A nanobody against a bacterial nuclease, one variant at a time

The starting design is a nanobody (VHH) of 113 residues, with no reliably modelled position on its target, a putative pre-16S rRNA nuclease from bacteria. All structures and binding changes described here are computer predictions, not experimental observations.

Target sequence: MNILGIDYGKKRIGLAWVDTDLGVVLPFGQFQTSDFRLQIGELVEKEKVDKIVIGLPIGLDGKENENTKSVQVFVEELKEQIDLPIEFVDERFSSRQADAMGGTVSRDEKSAMVILSSYLEQSKQSK

Starting nanobody: EVQLVESGGGVVQPGGSLRLSCVASRITIRFNTMAWYRQTPGNQRDWLATILIMGTTLYADSVKGRFTVSRDNAKNTVYLQMNSLRPEDTALYYCRDQSGNYWGQGTLVTVSS

Co-folded model of the target and the binder:
């Protein structure tokens, strides 16, 4: 199963990738948010993505904020373009040690890798 | 400081071919998402092609089948092979590091009879 991890931001988007049979989370690119909308359709098709996982930024008090709403709007736009399962990862409950991935990986890609790694760990624990 | 230097632009007839080069310094292209854009006067930059870290290539519909992005990691260079050029391909062509958000200065391509 090919899973694309997304760290959405107002200006930049970071991507991570995993083939669940291989289990290695990889950095997959950083995009300007305005450019990503042009590239997502081709990316999903070329890489045969089966599922998308997106970080959902909720405030520490558990309340939705402006960033939460921005992610939700982005997801609704994605659903109009692509017909894939889209799942959220609650960023408050993430615990990650992804910083060992090297110095050339962008911060946004590292964030996407943390999101995807969190999803995989939660999936293992629920089995 | 990161520098991206494009070259290979010039004047070519419709139907002709050009190969653009982008030499990078202070970054390693193997670990970065690299892309080509173009711009005509008065317009925003249009995305054309991207090469991902794992080697996957993406193309805008307007250039799919005619343009090919590639790289040579040993030379730290990204290429854009442009075939079947049309007058509407006349533009300033930019190389971009999408990971670090760095741009080159551009190389001019003119397609005219």
């Amino acid at each position: 199963m090919n899973i694309l991890g997304i760290d959405y931001g107002k200006k930049r988007i970071g991507l991570a990738w995993v083939d669940t049979d291989l289990g290695v989370v990889l950095p997959f690119g950083q995009f300007q948010t305005s450019d990503f909308r042009l590239q997502i359709g081709e990316l999903v098709e070329k890489e045969k993505v089966d599922k998308i996982v997106i970080g959902l930024p909720i405030g520490l008090d558990g309340k939705e904020n402006e960033n939460t709403k921005s992610v939700q709007v982005f997801v609704e736009e994605l659903k109009e373009q692509i017909d894939l399962p889209i799942e959220f990862v609650d960023e408050r409950f993430s615990s990650r040690q992804a910083d060992a991935m090297g110095g050339t990986v962008s911060r946004d890609e590292k964030s996407a890798m943390v999101i995807l790694s969190s999803y995989l760990e939660q999936s293992k624990q629920s089995k | 400081e990161v520098q991206l230097v494009e070259s290979g632009g010039g004047v070519v007839q419709p139907g002709g071919s050009l190969r653009l080069s982008c030499v990078a310094s202070r970054i390693t292209i193997r670990f970065n998402t690299m892309a080509w854009y173009r711009q005509t006067p008065g317009n925003q930059r249009d995305w054309l092609a991207t090469i991902l870290i794992m080697g996957t290539t993406l193309y805008a519909d307007s250039v799919k089948g005619r343009f090919t992005v590639s790289r040579d990691n040993a030379k730290n260079t990204v290429y854009l092979q442009m075939n079947s050029l049309r007058p509407e391909d006349t533009a300033l062509y930019y190389c971009r590091d999408q990971s670090g958000n760095y741009w080159g200065q551009g190389t001019l391509v003119t397609v005219s009879s």

Residues are numbered sequentially along each chain, not by an antibody scheme. Mutations are always in the nanobody, and each variant is compared with the parent sequence, the best design up to that point.

1. Q: What does T50R+T57A do in CDR2? A: The pair is predicted to be damaging. It adds a long, positive side chain at one position and removes a hydroxyl at the other. Neither the starting design nor the variant docks convincingly, so no contact explains the result, and neither mutation can be singled out.

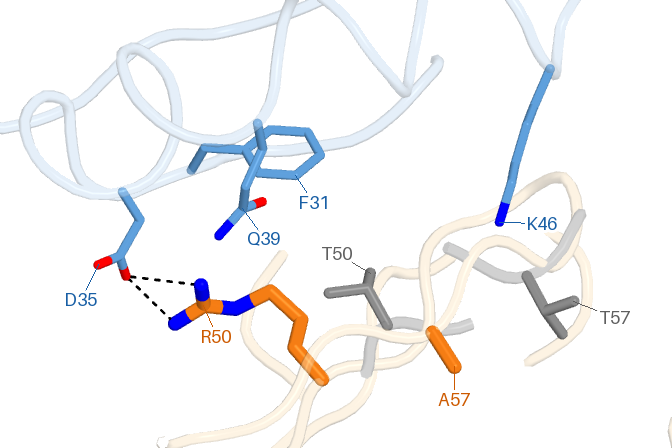
T50R+T57A near target Phe31, Asp35, Gln39 and Lys46, with old side chains gray, new ones orange and target residues blue. Throughout, dashed lines are the polar contacts of just the one model drawn; the text follows the consensus of the predictions, so the two can differ.

2. Q: How does M54R, also in CDR2, fare? A: It is predicted to be advantageous, and becomes the parent sequence. With methionine there was no dependable pose. Now the nanobody settles, with Arg54 lying against the target's Trp17, Phe28 and Glu47 and forming a salt bridge to that glutamate. Arginine probably suits this spot because its long stem can cover aromatic rings while its tip reaches an acid.

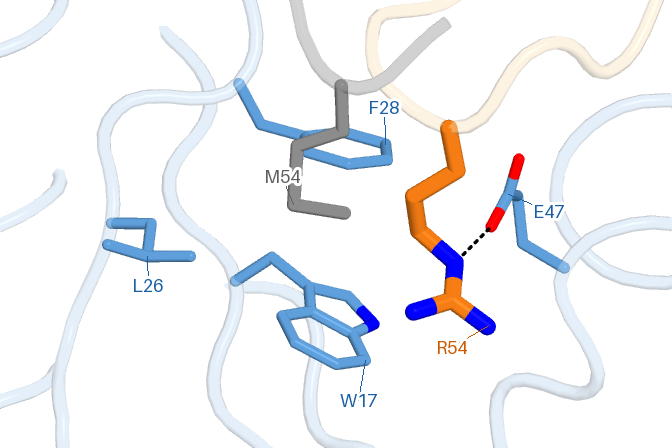
M54R with target Trp17, Leu26, Phe28 and Glu47.

3. Q: What follows from F31D in CDR1? A: It is predicted to be severely damaging. The nanobody's Phe31 has no consistent contact with the target, yet with aspartate there the complex loses its defined pose. The contacts do not say why.

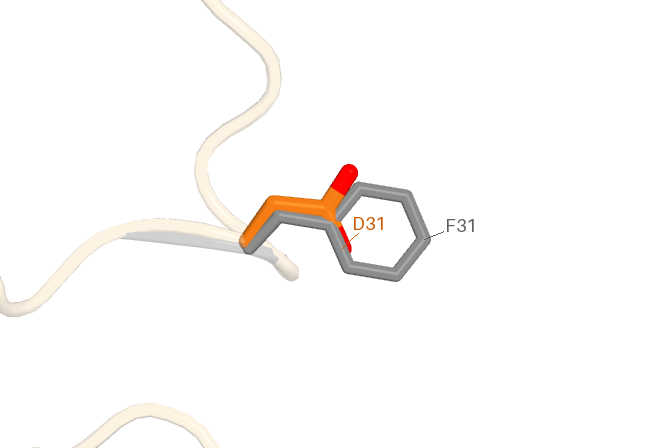
F31D overlaid on the parent's pose, with no target residue near enough to draw.

4. Q: What about two smaller side chains in CDR2, T50S+L52G? A: This variant is predicted to be highly damaging. In the parent, Thr50 hydrogen-bonds to target Gln39, and Leu52 rests on Leu43 and Glu47 of the same target helix. The variant has no reliable placement. Glycine removes a hydrophobic side chain and loosens the backbone, a plausible cause, but the pair does not separate its effect from serine's.

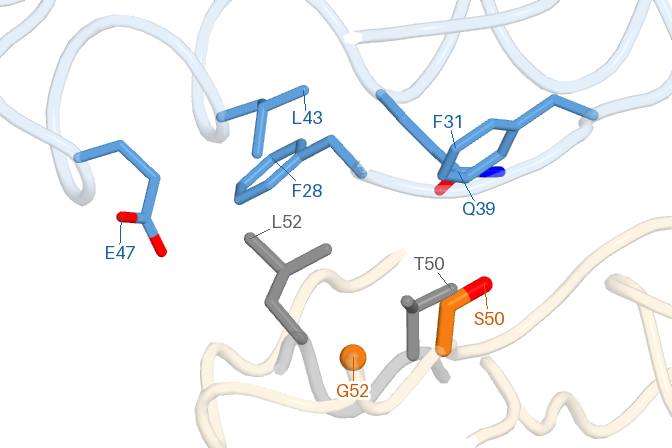
T50S+L52G with target Phe28, Phe31, Gln39, Leu43 and Glu47.

5. Q: What does arginine bring to CDR2 in T56R? A: The mutation is predicted to be very damaging. The nanobody's Thr56 sits against target Lys46 and hydrogen-bonds to target Glu47; with arginine, the docking becomes uncertain. A nearby acid does not guarantee a useful salt bridge. Arginine may be too long to replace threonine's close hydrogen bond, and may be repelled by the lysine.

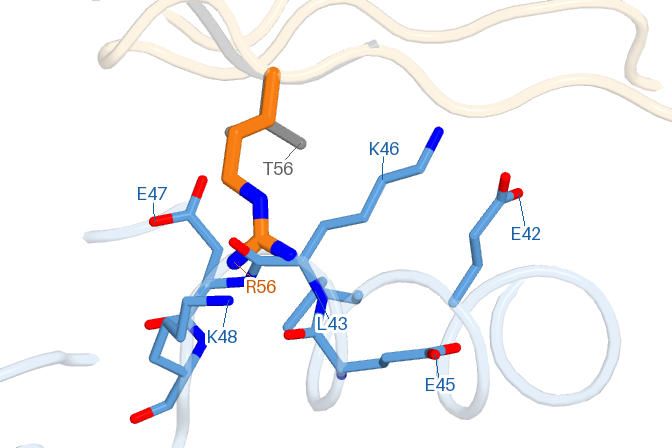
T56R overlaid on the parent's pose, near target Glu42, Leu43, Lys46 and Glu47.

6. Q: How does L58I+N101D, spanning CDR2 and CDR3, compare? A: It is predicted to be advantageous, and both mutations join the parent sequence. Ile58 covers the same target residues as leucine did: Gln39, Glu42 and Leu43. Asn101 only grazed target Gln30, while Asp101 grazes target Lys11 and Gln32. Branching nearer the backbone may fit the helix better, or the new acid may benefit from the lysine, but the credit cannot be divided.

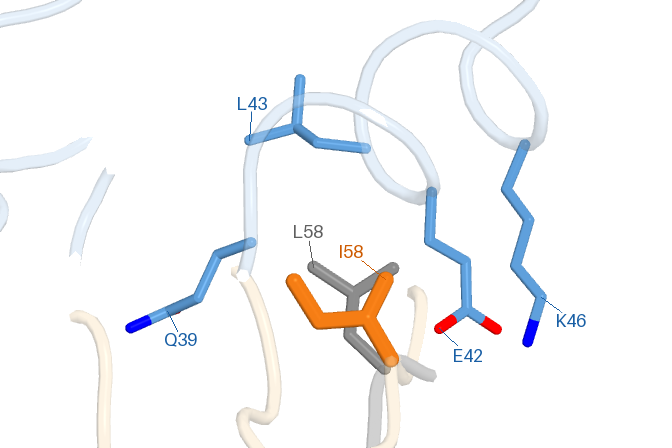
L58I with target Gln39, Glu42, Leu43 and Lys46.

7. Q: What happens when T33Q lengthens a polar side chain in CDR1? A: The change is predicted to be damaging. The nanobody's Thr33 hydrogen-bonds to the backbone of target Gln30 and leans on target Phe31. Glutamine keeps the aromatic contact but loses the bond, suggesting that the polar group needs threonine's short reach to meet this strand.

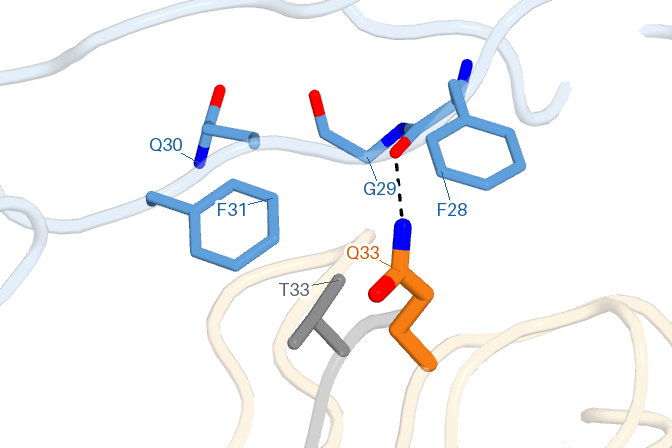
T33Q with target Phe28, Gly29, Gln30 and Phe31.

8. Q: And Q98R, in CDR3? A: This one is predicted to be strongly damaging. The nanobody's Gln98 lies on target Phe31, and its backbone hydrogen-bonds to target Gln32. With arginine, no clear pose remains. A backbone bond could in principle survive the swap, so the likelier problem is fitting a longer, charged side chain here.

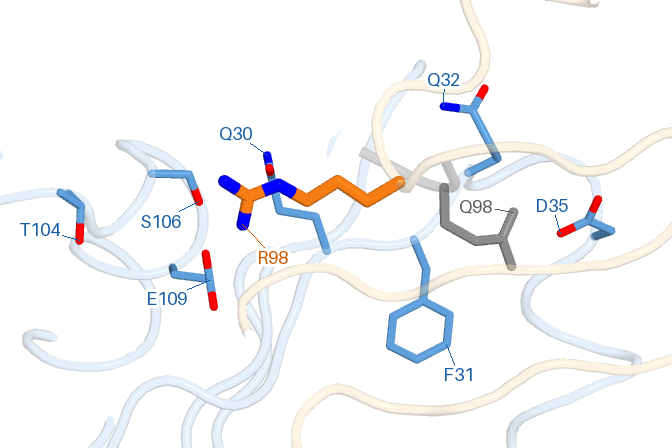
Q98R overlaid on the parent's pose, near target Gln30, Phe31, Gln32 and Asp35.

9. Q: What is the effect of two tryptophans, Y59W+R96W, in CDR2 and CDR3? A: Together they are predicted to be damaging. Trp59 retains the bond that Tyr59 made from its backbone to target Glu42. Trp96 still touches target Gln32 but lacks arginine's hydrogen bond to it, and the nanobody's Thr56 no longer nestles against target Glu47. Added bulk may shift the fit, though either tryptophan could be responsible.

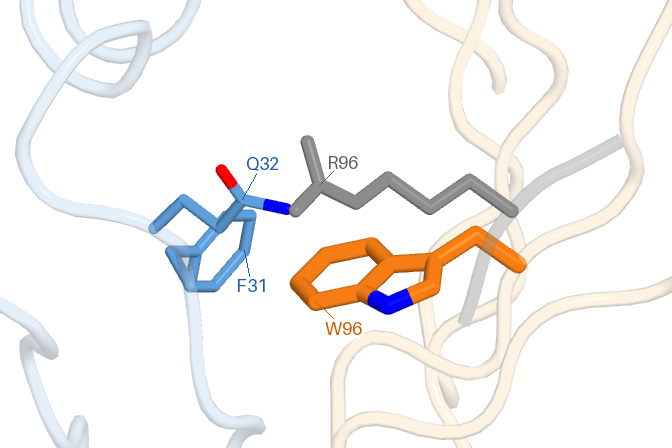
R96W with target Phe31 and Gln32.

10. Q: How does an aromatic ring do in CDR1, with T33Y? A: It is predicted to be severely damaging. Tyr33 gives up threonine's contacts with target Gln30 and Phe31, instead lying along target Pro27, Phe28 and Gly29 and bonding to the backbone of the first two. The nanobody's Ile58 gains contact with target Lys46, but Thr57 loses its backbone bond to that lysine and Arg96 its packing on target Gln32. As with glutamine, a longer side chain apparently misses threonine's place on the strand, and new contacts do not compensate.

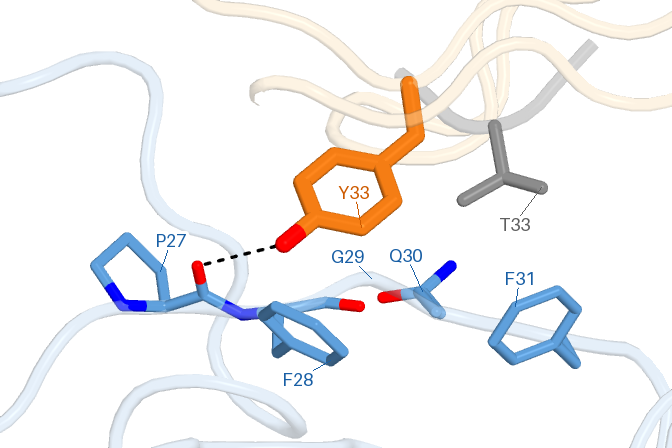
T33Y with target Pro27, Phe28, Gly29, Gln30 and Phe31.

11. Q: What does R96M do in CDR3? A: It is predicted to be tolerated, with essentially no change, and the parent sequence stays. Methionine keeps arginine's packing on target Gln32 without the hydrogen bond, and the nanobody's Thr56 again loses its packing on target Glu47. The tryptophan pair shared both losses, so these alone probably do not explain its cost. In this parent, a flexible, uncharged chain seems sufficient at position 96.

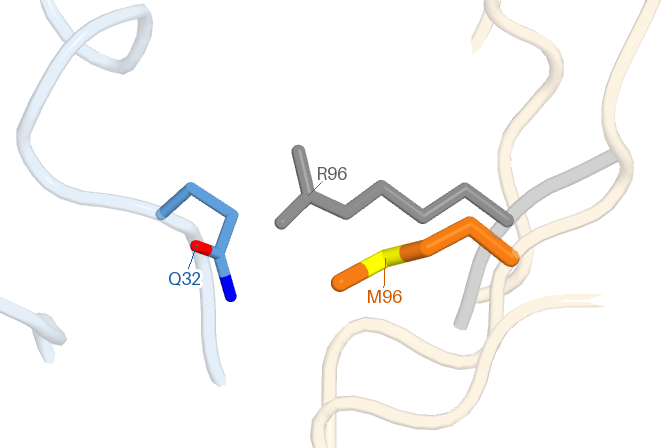
R96M with target Gln32.

12. Q: What comes of placing an acid in CDR2 with L52E? A: The result is predicted to be highly damaging. The nanobody's Leu52 now sits among target Phe31, Leu43 and Glu47, and the glutamate variant finds no dependable pose. It would put a negative charge on a hydrophobic patch beside another acid. This and the earlier glycine variant both suggest a need for nonpolar bulk here.

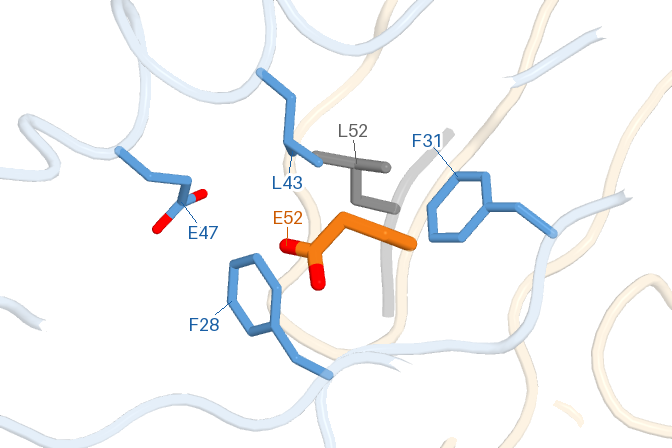
L52E with target Phe28, Phe31, Leu43 and Glu47.

13. Q: How does I53H+S99V, in CDR2 and CDR3, turn out? A: The combination is predicted to be very damaging. His53 touches target Phe28 as isoleucine did, whereas Val99 contacts target Glu109 in place of serine's partner, Gln30. The nanobody also loses the Tyr59 backbone bond to target Glu42 and the Arg96 packing on target Gln32. Such scattered losses suggest that the whole nanobody shifts, but do not identify which mutation moves it.

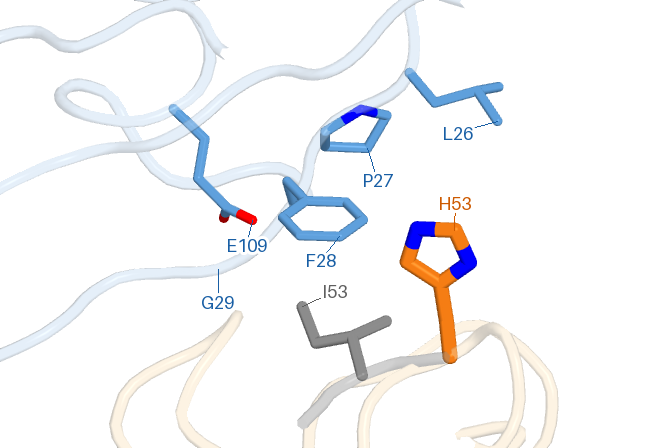
I53H with target Leu26, Pro27, Phe28, Gly29 and Glu109.

14. Q: What does T50S do by itself? A: Alone, it is predicted to be damaging. The nanobody's Thr50 hydrogen-bonds to target Gln39, which serine only brushes. Both carry a hydroxyl, so threonine's methyl group probably helps aim it. The penalty is smaller than for T50S+L52G, hinting that glycine added harm, although the parent sequences differ.

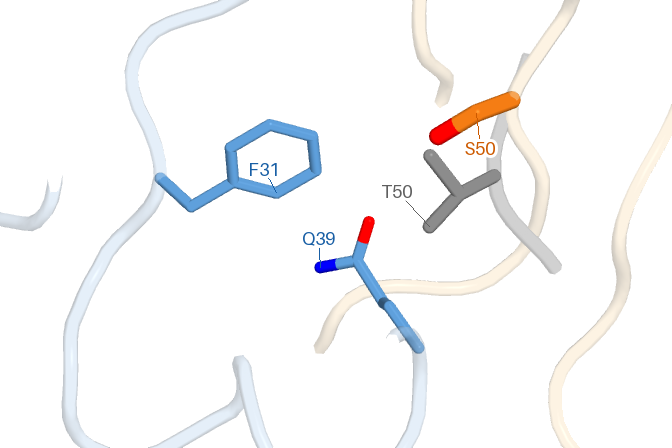
T50S with target Phe31 and Gln39.

15. Q: How does leucine compare with arginine in R54L? A: The swap is predicted to be strongly damaging. Leu54 keeps contact with target Phe28 but loses both target Trp17 and the salt bridge to target Glu47. Like the original methionine, it is nonpolar and shorter than arginine, so reach, charge or both seem to matter.

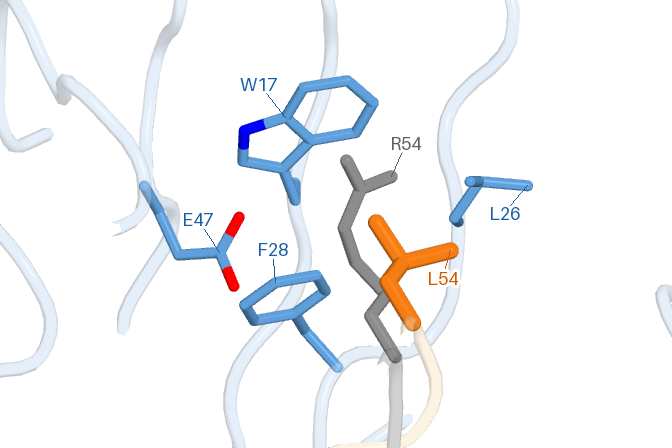
R54L with target Trp17, Leu26, Phe28 and Glu47.

16. Q: What does F31D do in a parent that now carries L58I+N101D? A: Here it is predicted to be advantageous, and it enters the parent sequence. Neither side chain at nanobody position 31 holds a steady target contact; the changes lie elsewhere. The nanobody's Arg96 gains a salt bridge to target Asp35, Ile58 reaches target Lys46, and Asp61 comes close to the like-charged target Glu42. Lost are the Arg54 salt bridge to target Glu47, the Trp47 packing on target Leu38 and the Thr57 backbone bond to target Lys46. The effect seems indirect, and its reversal from variant 3 shows how much the surrounding sequence can matter.

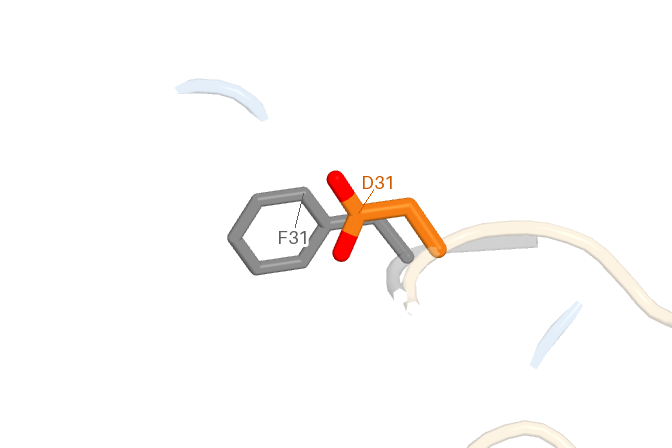
F31D, with no target residue near enough to draw.

17. Q: What about T33Y+I58H, which puts rings in CDR1 and CDR2? A: The pair is predicted to be severely damaging. In the parent, Thr33 holds the target strand at Gln30 and Phe31, while Ile58 spans Gln39, Glu42, Leu43 and Lys46 on the target helix. The variant cannot be placed with confidence. T33Y alone was costly in an earlier parent and might suffice, so histidine's share is unknown.

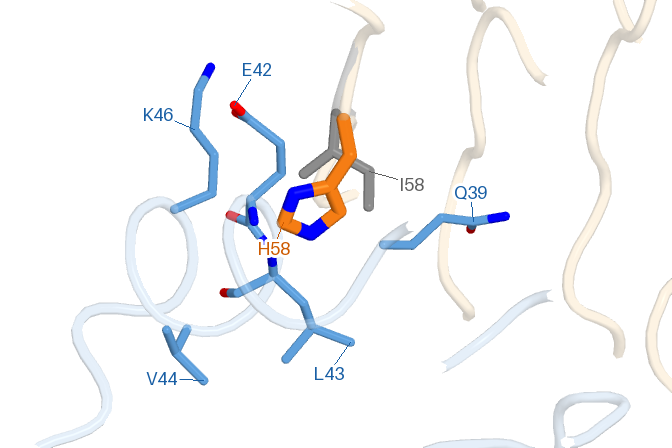
I58H overlaid on the parent's pose, near target Gln39, Glu42, Leu43 and Lys46.

18. Q: How does R96Y fare in CDR3? A: It is predicted to be highly damaging. Tyrosine trades arginine's salt bridge with target Asp35 for packing on target Gln32. The nanobody regains the three interactions lost with F31D, but Thr33 loses its bond to target Gln30, Ile53 leaves target Gly29, and Ile58 leaves target Lys46. Methionine was tolerated before the Asp35 bridge existed, so the cost may reflect that bridge, the rigid ring or both.

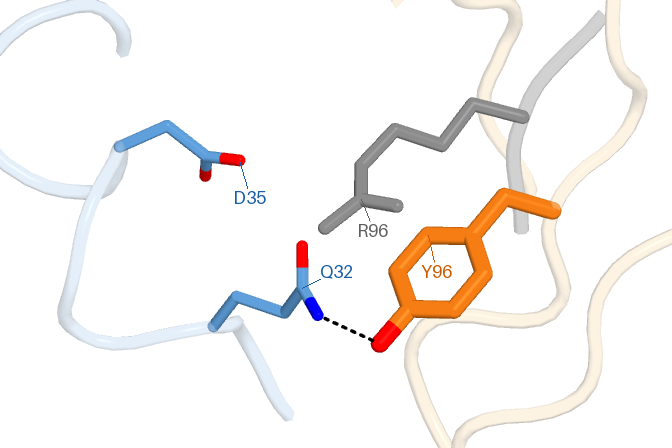
R96Y with target Gln32 and Asp35.

19. Q: What is the result of D101Y, further along CDR3? A: This mutation is predicted to be very damaging. The nanobody's Asp101 rests against target Gln32, and with tyrosine the pose is no longer well defined. Extra bulk or the loss of charge could be responsible; this modest contact does not settle which.

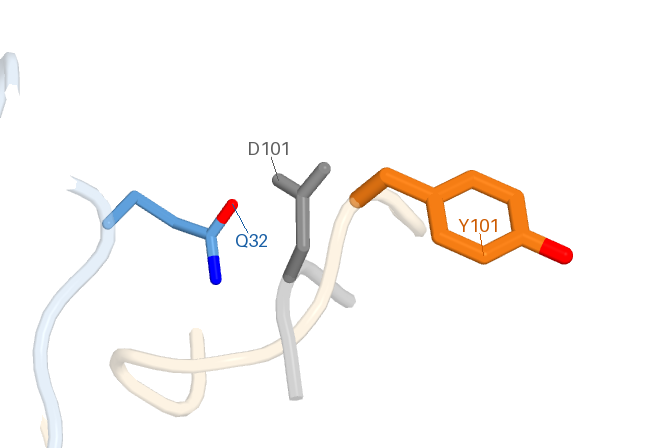
D101Y overlaid on the parent's pose, near target Gln32.

The best design overall is variant 16, carrying F31D+M54R+L58I+N101D. It is predicted to bind far better than the starting design, through a confidently modelled interface.

Final nanobody: EVQLVESGGGVVQPGGSLRLSCVASRITIRDNTMAWYRQTPGNQRDWLATILIRGTTIYADSVKGRFTVSRDNAKNTVYLQMNSLRPEDTALYYCRDQSGDYWGQGTLVTVSS

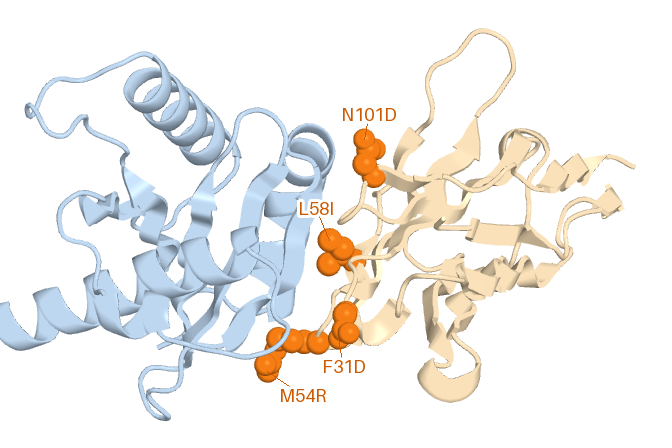
The final complex, with the target pale blue, the nanobody pale orange and the mutated side chains as orange spheres.

The predictions favor a binder that grips both the target strand from Phe28 to Gln32 and the helix from Asp35 to Glu47. Along the strand, they favor a short hydrogen-bonding threonine at nanobody position 33, with Gln98 and Ser99 bonding to target Gln32 and Gln30. Over target Phe28, Phe31 and Leu43, they favor nonpolar side chains: Ile53, Leu52 and Ile58. Arginine is preferred at nanobody position 54, although in the final model it only lies against target Phe28, without its earlier salt bridge.

Along the helix, the predictions favor well-placed polar partners: nanobody Arg96 and framework Tyr37 for target Asp35, Thr50 and Gln98 for target Gln39, framework Lys64 for target Glu42, and Thr56 for target Glu47. Aspartates at nanobody positions 31 and 101 belong to the preferred combination, but the first helps only in the later background and the second's benefit is never isolated from that of Ile58.

What the predictions disfavor in the nanobody is a longer side chain at 33, serine at 50, an acid at 52, leucine at 54, arginine at 56 or 98, and tyrosine at 96 or 101. On this surface, a side chain's length and shape appear to count as much as its charge.